The target is a DUF4936 family protein from Roseateles.

Target sequence: MNTAGLLPELYVYYRVDAAQAEAALRAFDQAGLGFNGPRLLRREHESPGQQTWMEIHCGAQAQESEAKLAALLAPYISGARHIERFLPLRPAHSPQVKAP

Starting nanobody, numbered sequentially along its chain: DVQLVESGGGLVQAGGSLRLSCAASGFTNSKPLQYWGRQAPGKGREWVSGIVADGNSTAYASSVKGRFTISRDNAKNTLYLQMNNLKPEDTALYYCAKIELVPLSDDHITYVNYWGQGTQVTVSS

This is the structural model for those sequences.
């Protein structure tokens, strides 16, 4: 398995009260991270009143973008903001090697 | 023990000024991120102003820029918010907060947001 040269990805998750979710989305947008910003996801099935959000940060700017969002989103998060580091097991762009 | 204690709130007429203080203790980070937030009755929490622990970078919500000034006294471990030209819409519970990074393992860290109890600011028209 060849993961040499692949950058770590940051998987970031936390809870947001549903009443705060619109304000939290505005704060996320205010970070201005653009095309290279993290993916933002919400858990599909969750308890009423609470949302679980996931940020997926990739690439060379992942650490910087994560730190900026940690500051901007802090007022809206219930509990702790979790950051876990993963290495990709596959390069994102090697489709010609993997013919079926 | 991590503690944040706000003071300096009160009742003030529109156009007046107040200075809020936040005494912090028990933190292990030498350069934490600190901020002031506020929550008006029936409203969501609003970020007001933040300062990076090196003291050189400050930021303000657009609704308070030019009227509020955040500062810190590192010797006293105290965060301040000078609020000038107060308006009725500034009425809220003001709380200070501090973010501390807590590693759980080499590949799993958390940011823990500590909040004080808040100090009430009421601006009458």
């Amino acid at each position: 398995m060849n993961t040499a040269g692949l950058l770590p990805e940051l998987y970031v998750y936390y809870r947001v009260d549903a009443a705060q979710a619109e304000a939290a989305l505005r704060a996320f947008d205010q970070a201005g991270l653009g095309f290279n910003g993290p993916r933002l996801l919400r858990r599909e099935h969750e308890s009423p009143g609470q949302q679980t959000w996931m940020e997926i940060h990739c690439g060379a700017q992942a650490q910087e973008s994560e730190a900026k969002l940690a500051a901007l989103l802090a007022p809206y998060i219930s509990g702790a903001r979790h950051i876990e580091r993963f290495l990709p097991l596959r390069p994102a762009h090697s489709p010609q090697v993997k013919a079926p | 023990d991590v503690q944040l204690v706000e003071s300096g709130g009160g009742l003030v007429q529109a156009g007046g000024s107040l200075r809020l203080s936040c005494a912090a203790s028990g933190f292990t980070n030498s350069k934490p991120l600190q901020y002031w937030g506020r929550q008006a009755p029936g409203k969501g929490r609003e970020w007001v102003s933040g300062i990076v622990a090196d003291g050189n970078s400050t930021a303000y919500a657009s609704s308070v820029k030019g009227r509020f000034t955040i500062s810190r006294d590192n010797a006293k471990n105290t965060l301040y918010l000078q609020m000038n030209n107060l308006k009725p819409e500034d009425t809220a519970l003001y709380y200070c907060a501090k973010i501390e990074l807590v590693p759980l393992s080499d590949d799993h860290i958390t940011y823990v947001n500590y909040w004080g109890q808040g100090t009430q600011v009421t601006v009458s028209s």

All structures and binding outcomes here are computed predictions, not experimental measurements.

Problem: The binder's L104, in CDR3, has no steady contact with the target. Is L104→Y a good idea or a bad idea for binding?

Solution: A bad idea; predicted binding drops. The variant cannot be placed reliably on the target, and the contacts do not explain why.

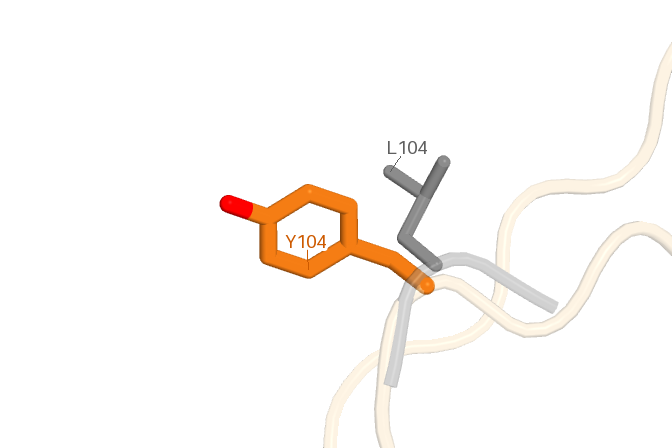
L104→Y, with the old side chain gray and the new one orange; target residues, blue in close-ups, are too distant to appear here. Throughout, dashed lines are the polar contacts of just the one model drawn; the text goes by what most predictions agree on, which may be fewer bonds.

Problem: H108, in the binder's CDR3, hydrogen-bonds to target H82 and rests against E84. Could you say whether H108→S is a favourable change?

Solution: It is predicted to be unfavourable, and the binding arrangement becomes uncertain. Serine is probably too short to reproduce the histidine ring's contacts with this target strand.

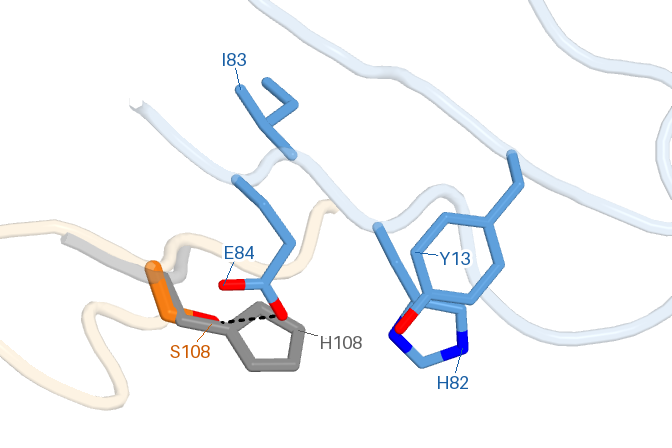
H108→S beside target Y13, H82, I83 and E84.

Problem: H108→W puts a larger ring in place of the binder histidine that touches target H82 and E84. Does this variant retain, exceed or fall short of the binding of the best design so far?

Solution: It falls short in the prediction, with no dependable placement on the target. Since both a smaller and a larger residue do worse, the site may need histidine's particular size and hydrogen-bonding geometry. H108 stays.

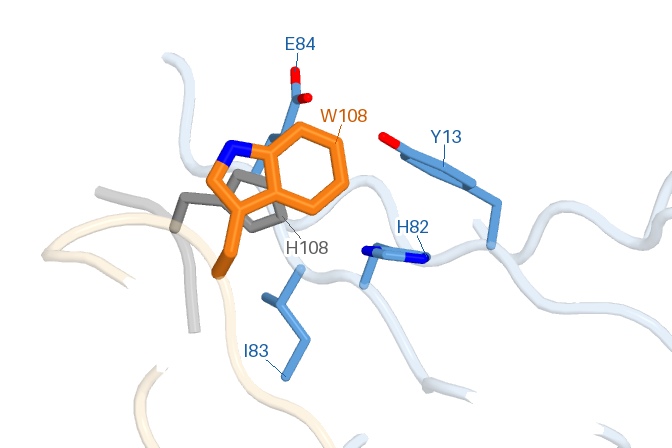
H108→W beside target Y13, H82, I83 and E84.

Problem: The binder's Y111, in CDR3, hydrogen-bonds to target E66, lies against E66, A70, R81 and I83, and pairs its backbone with that of R81. Is Y111→R a good idea or a bad one?

Solution: A good one; predicted affinity rises, and R111 is carried forward. Arginine forms a salt bridge with target E66 while keeping the backbone bond and the packing against A70, R81 and I83. The new charge pair likely outweighs any repulsion from the target's nearby R81.

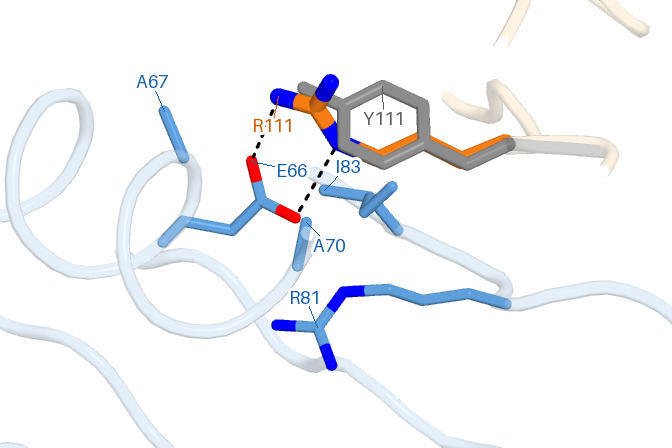
Y111→R among target E66, A67, A70, R81 and I83.

Problem: With R111 in place, the binder's L104 still makes no lasting target contact. Is L104→Y favourable in this setting?

Solution: No, it is computed to be unfavourable, so leucine stays. Tyrosine finds no steady partner on the target either, leaving the loss unexplained by contacts.

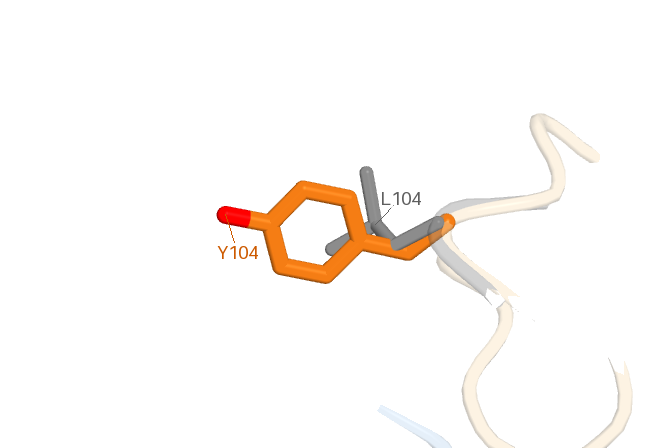
L104→Y, with no target residue near enough to draw.

Problem: Y35, in the binder's CDR1, sits against A74 in a helical part of the target. Determine whether Y35→M retains, exceeds or falls short of the binding of the best design so far.

Solution: Its predicted binding exceeds it, and M35 is kept. Methionine lies against target P75. Elsewhere, binder L33 gains contact with target A67, binder W115 meets target A74, and binder W47 gains a backbone hydrogen bond to target Y76. Binder I109 loses its packing against target I83, and binder N113 its hydrogen bond to the target's A74 backbone. The slimmer, flexible side chain may let the nanobody settle differently against the helical surface.

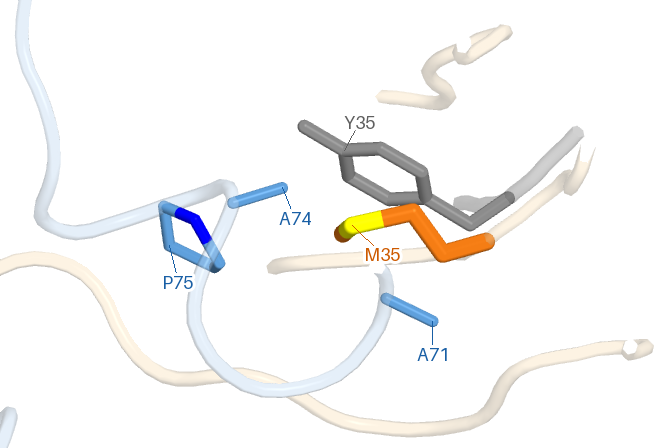
Y35→M facing target A71, A74 and P75.

Problem: The binder's M35 now touches target P75. Is M35→W a good idea or a bad idea?

Solution: A bad idea; modelled binding drops. Tryptophan touches target A74 and P75, and binder I109 regains its packing against target I83, but binder L33 loses target A67. As with tyrosine, a bulky ring here probably prevents the fit that methionine allows.

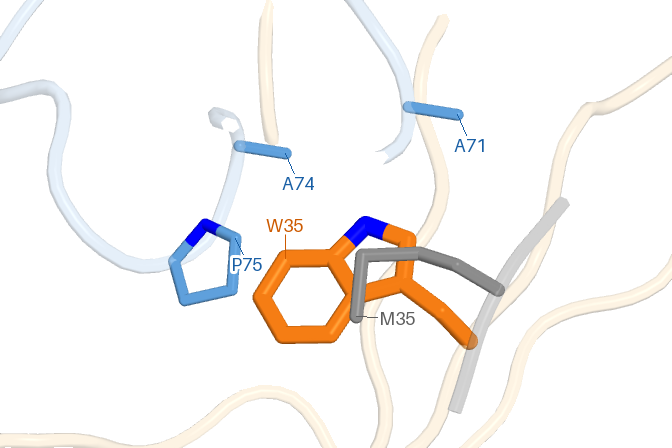
M35→W facing target A71, A74 and P75.

Problem: The binder's R111 forms a salt bridge with target E66, contacts A70, R81 and I83, and shares a backbone hydrogen bond with R81. Would R111→W be favourable?

Solution: No, it is predicted to be strongly unfavourable, and no reliable complex emerges. Tryptophan cannot supply the salt bridge, and its broad, rigid ring may fit poorly between the target's helix and strand.

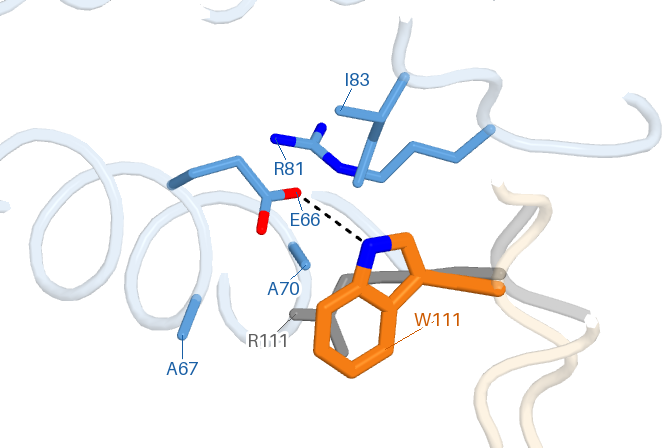
R111→W among target E66, A67, A70, R81 and I83.

Problem: V52, in the binder's CDR2, has no consistent target contact. Does V52→I retain, exceed or fall short of the binding of the best design so far?

Solution: It retains about the same predicted binding. The longer isoleucine reaches target K68, but that contact apparently adds little, and V52 stays.

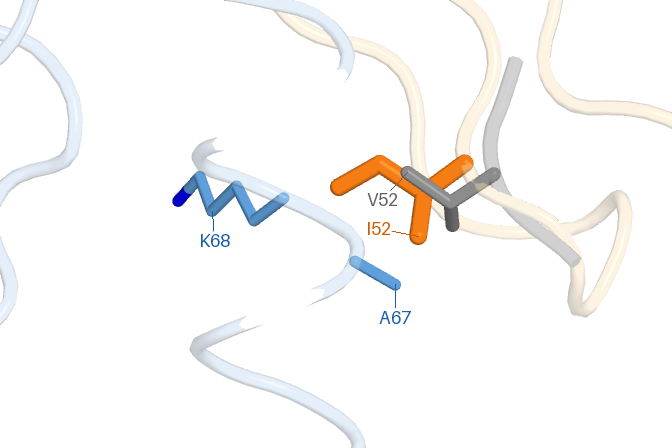
V52→I near target A67 and K68.

Problem: The binder's I99, in CDR3, only grazes target A70, A71 and A74. Is I99→F a good idea or a bad one?

Solution: A bad one; predicted binding drops sharply. Phenylalanine presses against target A74, but binder M35 loses target P75, and binder W47 loses its backbone hydrogen bond to target Y76. The ring probably acts as a wedge, holding neighbouring binder residues away from the target.

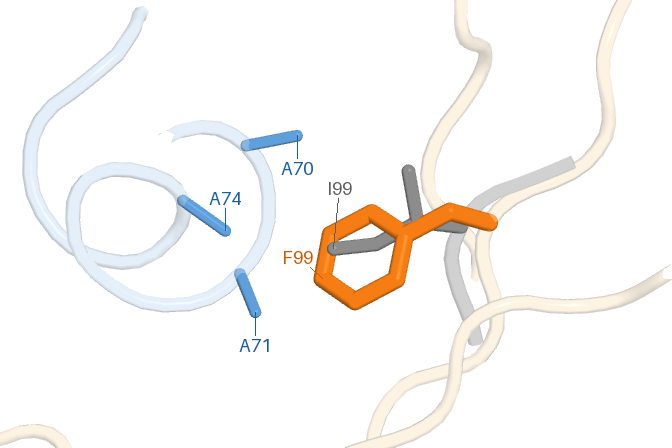
I99→F opposite target A70, A71 and A74.

Problem: L33, in the binder's CDR1, rests on target A67. Could you say whether L33→Y is favourable for binding?

Solution: It is modelled as unfavourable. Tyrosine makes no steady target contact, which suggests that leucine's compact, branched shape better suits this alanine-rich helix face.

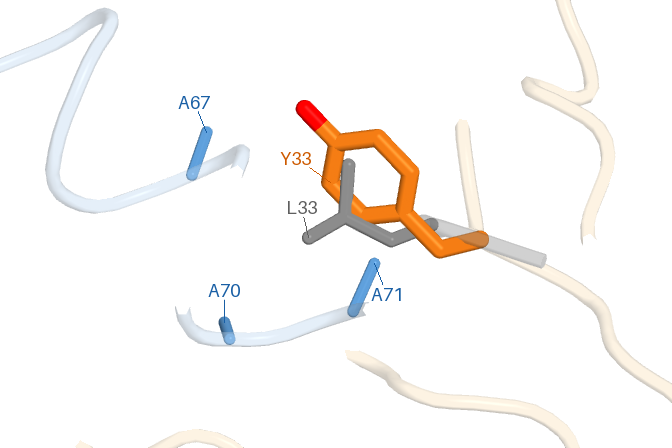
L33→Y near target A67, A70 and A71.

Problem: R111→A trims away the binder side chain that pairs with target E66 and touches A70, R81 and I83. Determine whether this variant retains, exceeds or falls short of the binding of the best design so far.

Solution: It falls far short in the prediction, and its position on the target is uncertain. A methyl group offers neither arginine's charge nor its reach, and both probably help anchor CDR3.

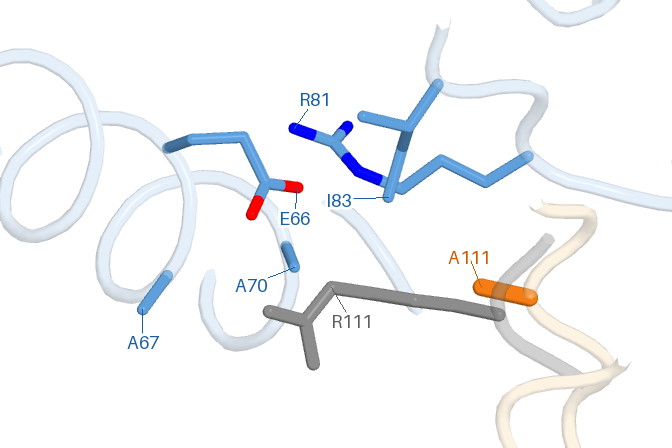
R111→A among target E66, A67, A70, R81 and I83.

Problem: The binder's I109, in CDR3, pairs backbone to backbone with target I83. Is I109→S a good idea or a bad idea?

Solution: A good idea; computed affinity rises, and S109 joins M35 and R111 in the best design so far. Serine keeps the same backbone hydrogen bond, so the contacts do not explain the gain. One possibility is that a small polar residue suits the position once isoleucine's hydrophobic side chain no longer lies against the target.

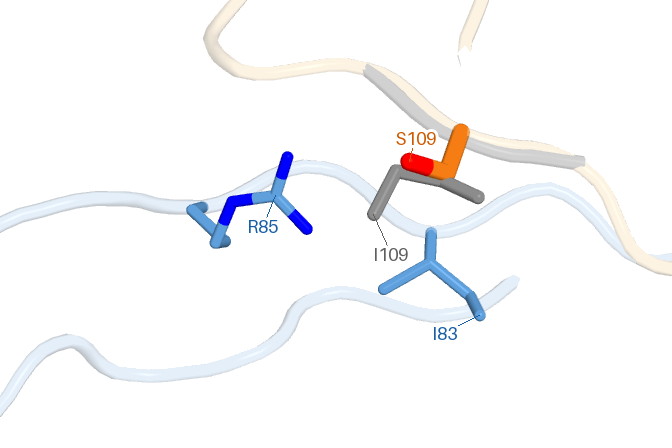
I109→S beside target I83 and R85.

Problem: In this design the binder's I99 sits against target A71. Is I99→Y a favourable substitution?

Solution: No, predicted binding is much weaker, and the variant has no trustworthy bound arrangement. Together with the phenylalanine result, this suggests too little room for an aromatic ring against the helix. I99 stays.

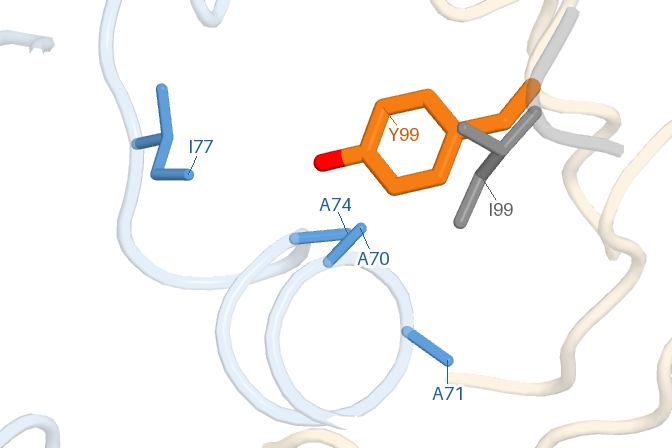
I99→Y opposite target A70, A71, A74 and I77.

Problem: The binder's L33 still contacts target A67. Does L33→F retain, exceed or fall short of the binding of the best design so far?

Solution: Its modelled binding falls short. Phenylalanine holds no steady target contact, and binder W47 loses its backbone hydrogen bond to target Y76. Because tyrosine also does worse, the trouble is likely the ring itself, with or without a hydroxyl.

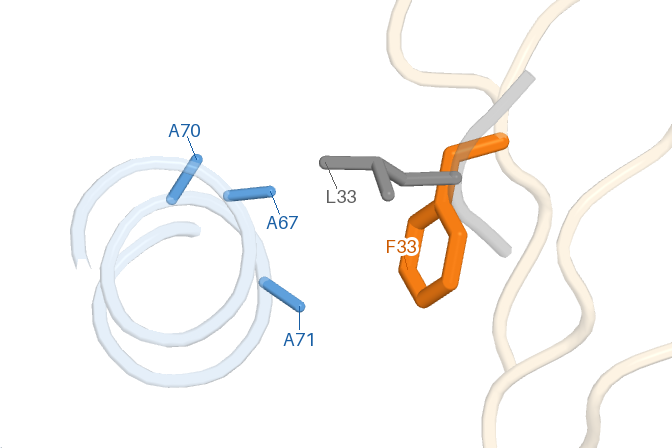
L33→F near target A67, A70 and A71.

Problem: N113, in the binder's CDR3, lightly brushes target A74 and I77. Is N113→F a good idea or a bad one?

Solution: Neither, really; predicted binding holds about steady, and N113 stays. Phenylalanine settles against target A74, I77 and R81, so there seems to be room for a ring, but the added contact brings no clear benefit.

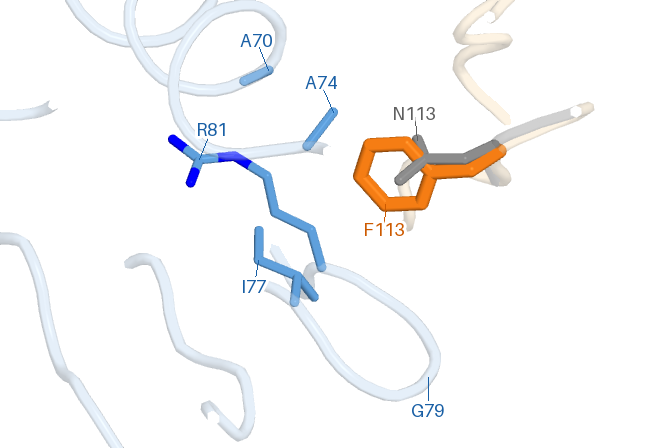
N113→F near target A70, A74, I77, G79 and R81.

Problem: The binder's R111 lies against target E66, A70, R81 and I83, with a salt bridge to E66 and a backbone hydrogen bond to R81. Is R111→Y, which restores the starting residue, favourable?

Solution: No, it is predicted to be strongly unfavourable. Tyrosine keeps the packing and the backbone bond but offers target E66 a hydrogen bond in place of the salt bridge. Binder I99 loses target A71, and binder T110 trades its packing against target A80 and H82 for a hydrogen bond to the R81 backbone. Arginine's advantage probably lies in its charge, and perhaps in how it positions the rest of CDR3.

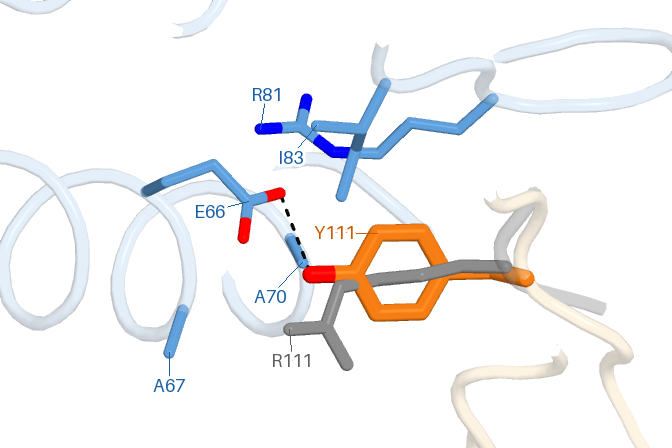
R111→Y among target E66, A67, A70, R81 and I83.

The best design overall carries Y35→M, I109→S and Y111→R, and is predicted to bind far better than the starting nanobody, with a confidently modelled interface.

Final sequence: DVQLVESGGGLVQAGGSLRLSCAASGFTNSKPLQMWGRQAPGKGREWVSGIVADGNSTAYASSVKGRFTISRDNAKNTLYLQMNNLKPEDTALYYCAKIELVPLSDDHSTRVNYWGQGTQVTVSS

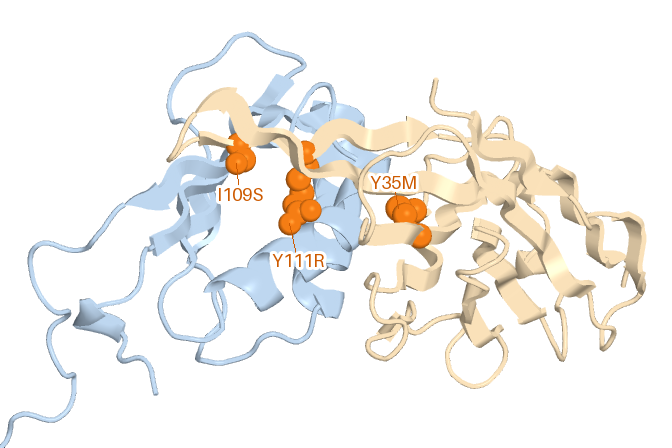
The whole final complex, with the target pale blue, the binder pale orange and the substituted side chains M35, S109 and R111 as orange spheres.

The predictions favour a binder that engages both the target's strand from R81 to R85 and its helical surface from E66 to Y76. Along the strand, binder D107, S109 and R111 pair their backbones with target R85, I83 and R81 respectively, while binder T110 rests on target A80 and H82. The preferred binder side chains are arginine at 111, long and positive to meet target E66, histidine at 108 to meet target H82 and E84, and serine over isoleucine at 109.

On the helical surface, the predictions favour medium-sized, non-aromatic hydrophobic residues: binder L33, M35 and I99 against target A67, P75 and A71 respectively. The binder's framework residues R45, W47 and W115 complete the contact around target L72 to Y76, though no variant tests them.

The changes to avoid in the binder, by these predictions, are aromatic rings at 33, 35 and especially 99, tyrosine at 104, serine or tryptophan at 108, and giving up arginine at 111. Extra contact from isoleucine at 52 or phenylalanine at 113 is tolerated but leaves predicted binding about the same.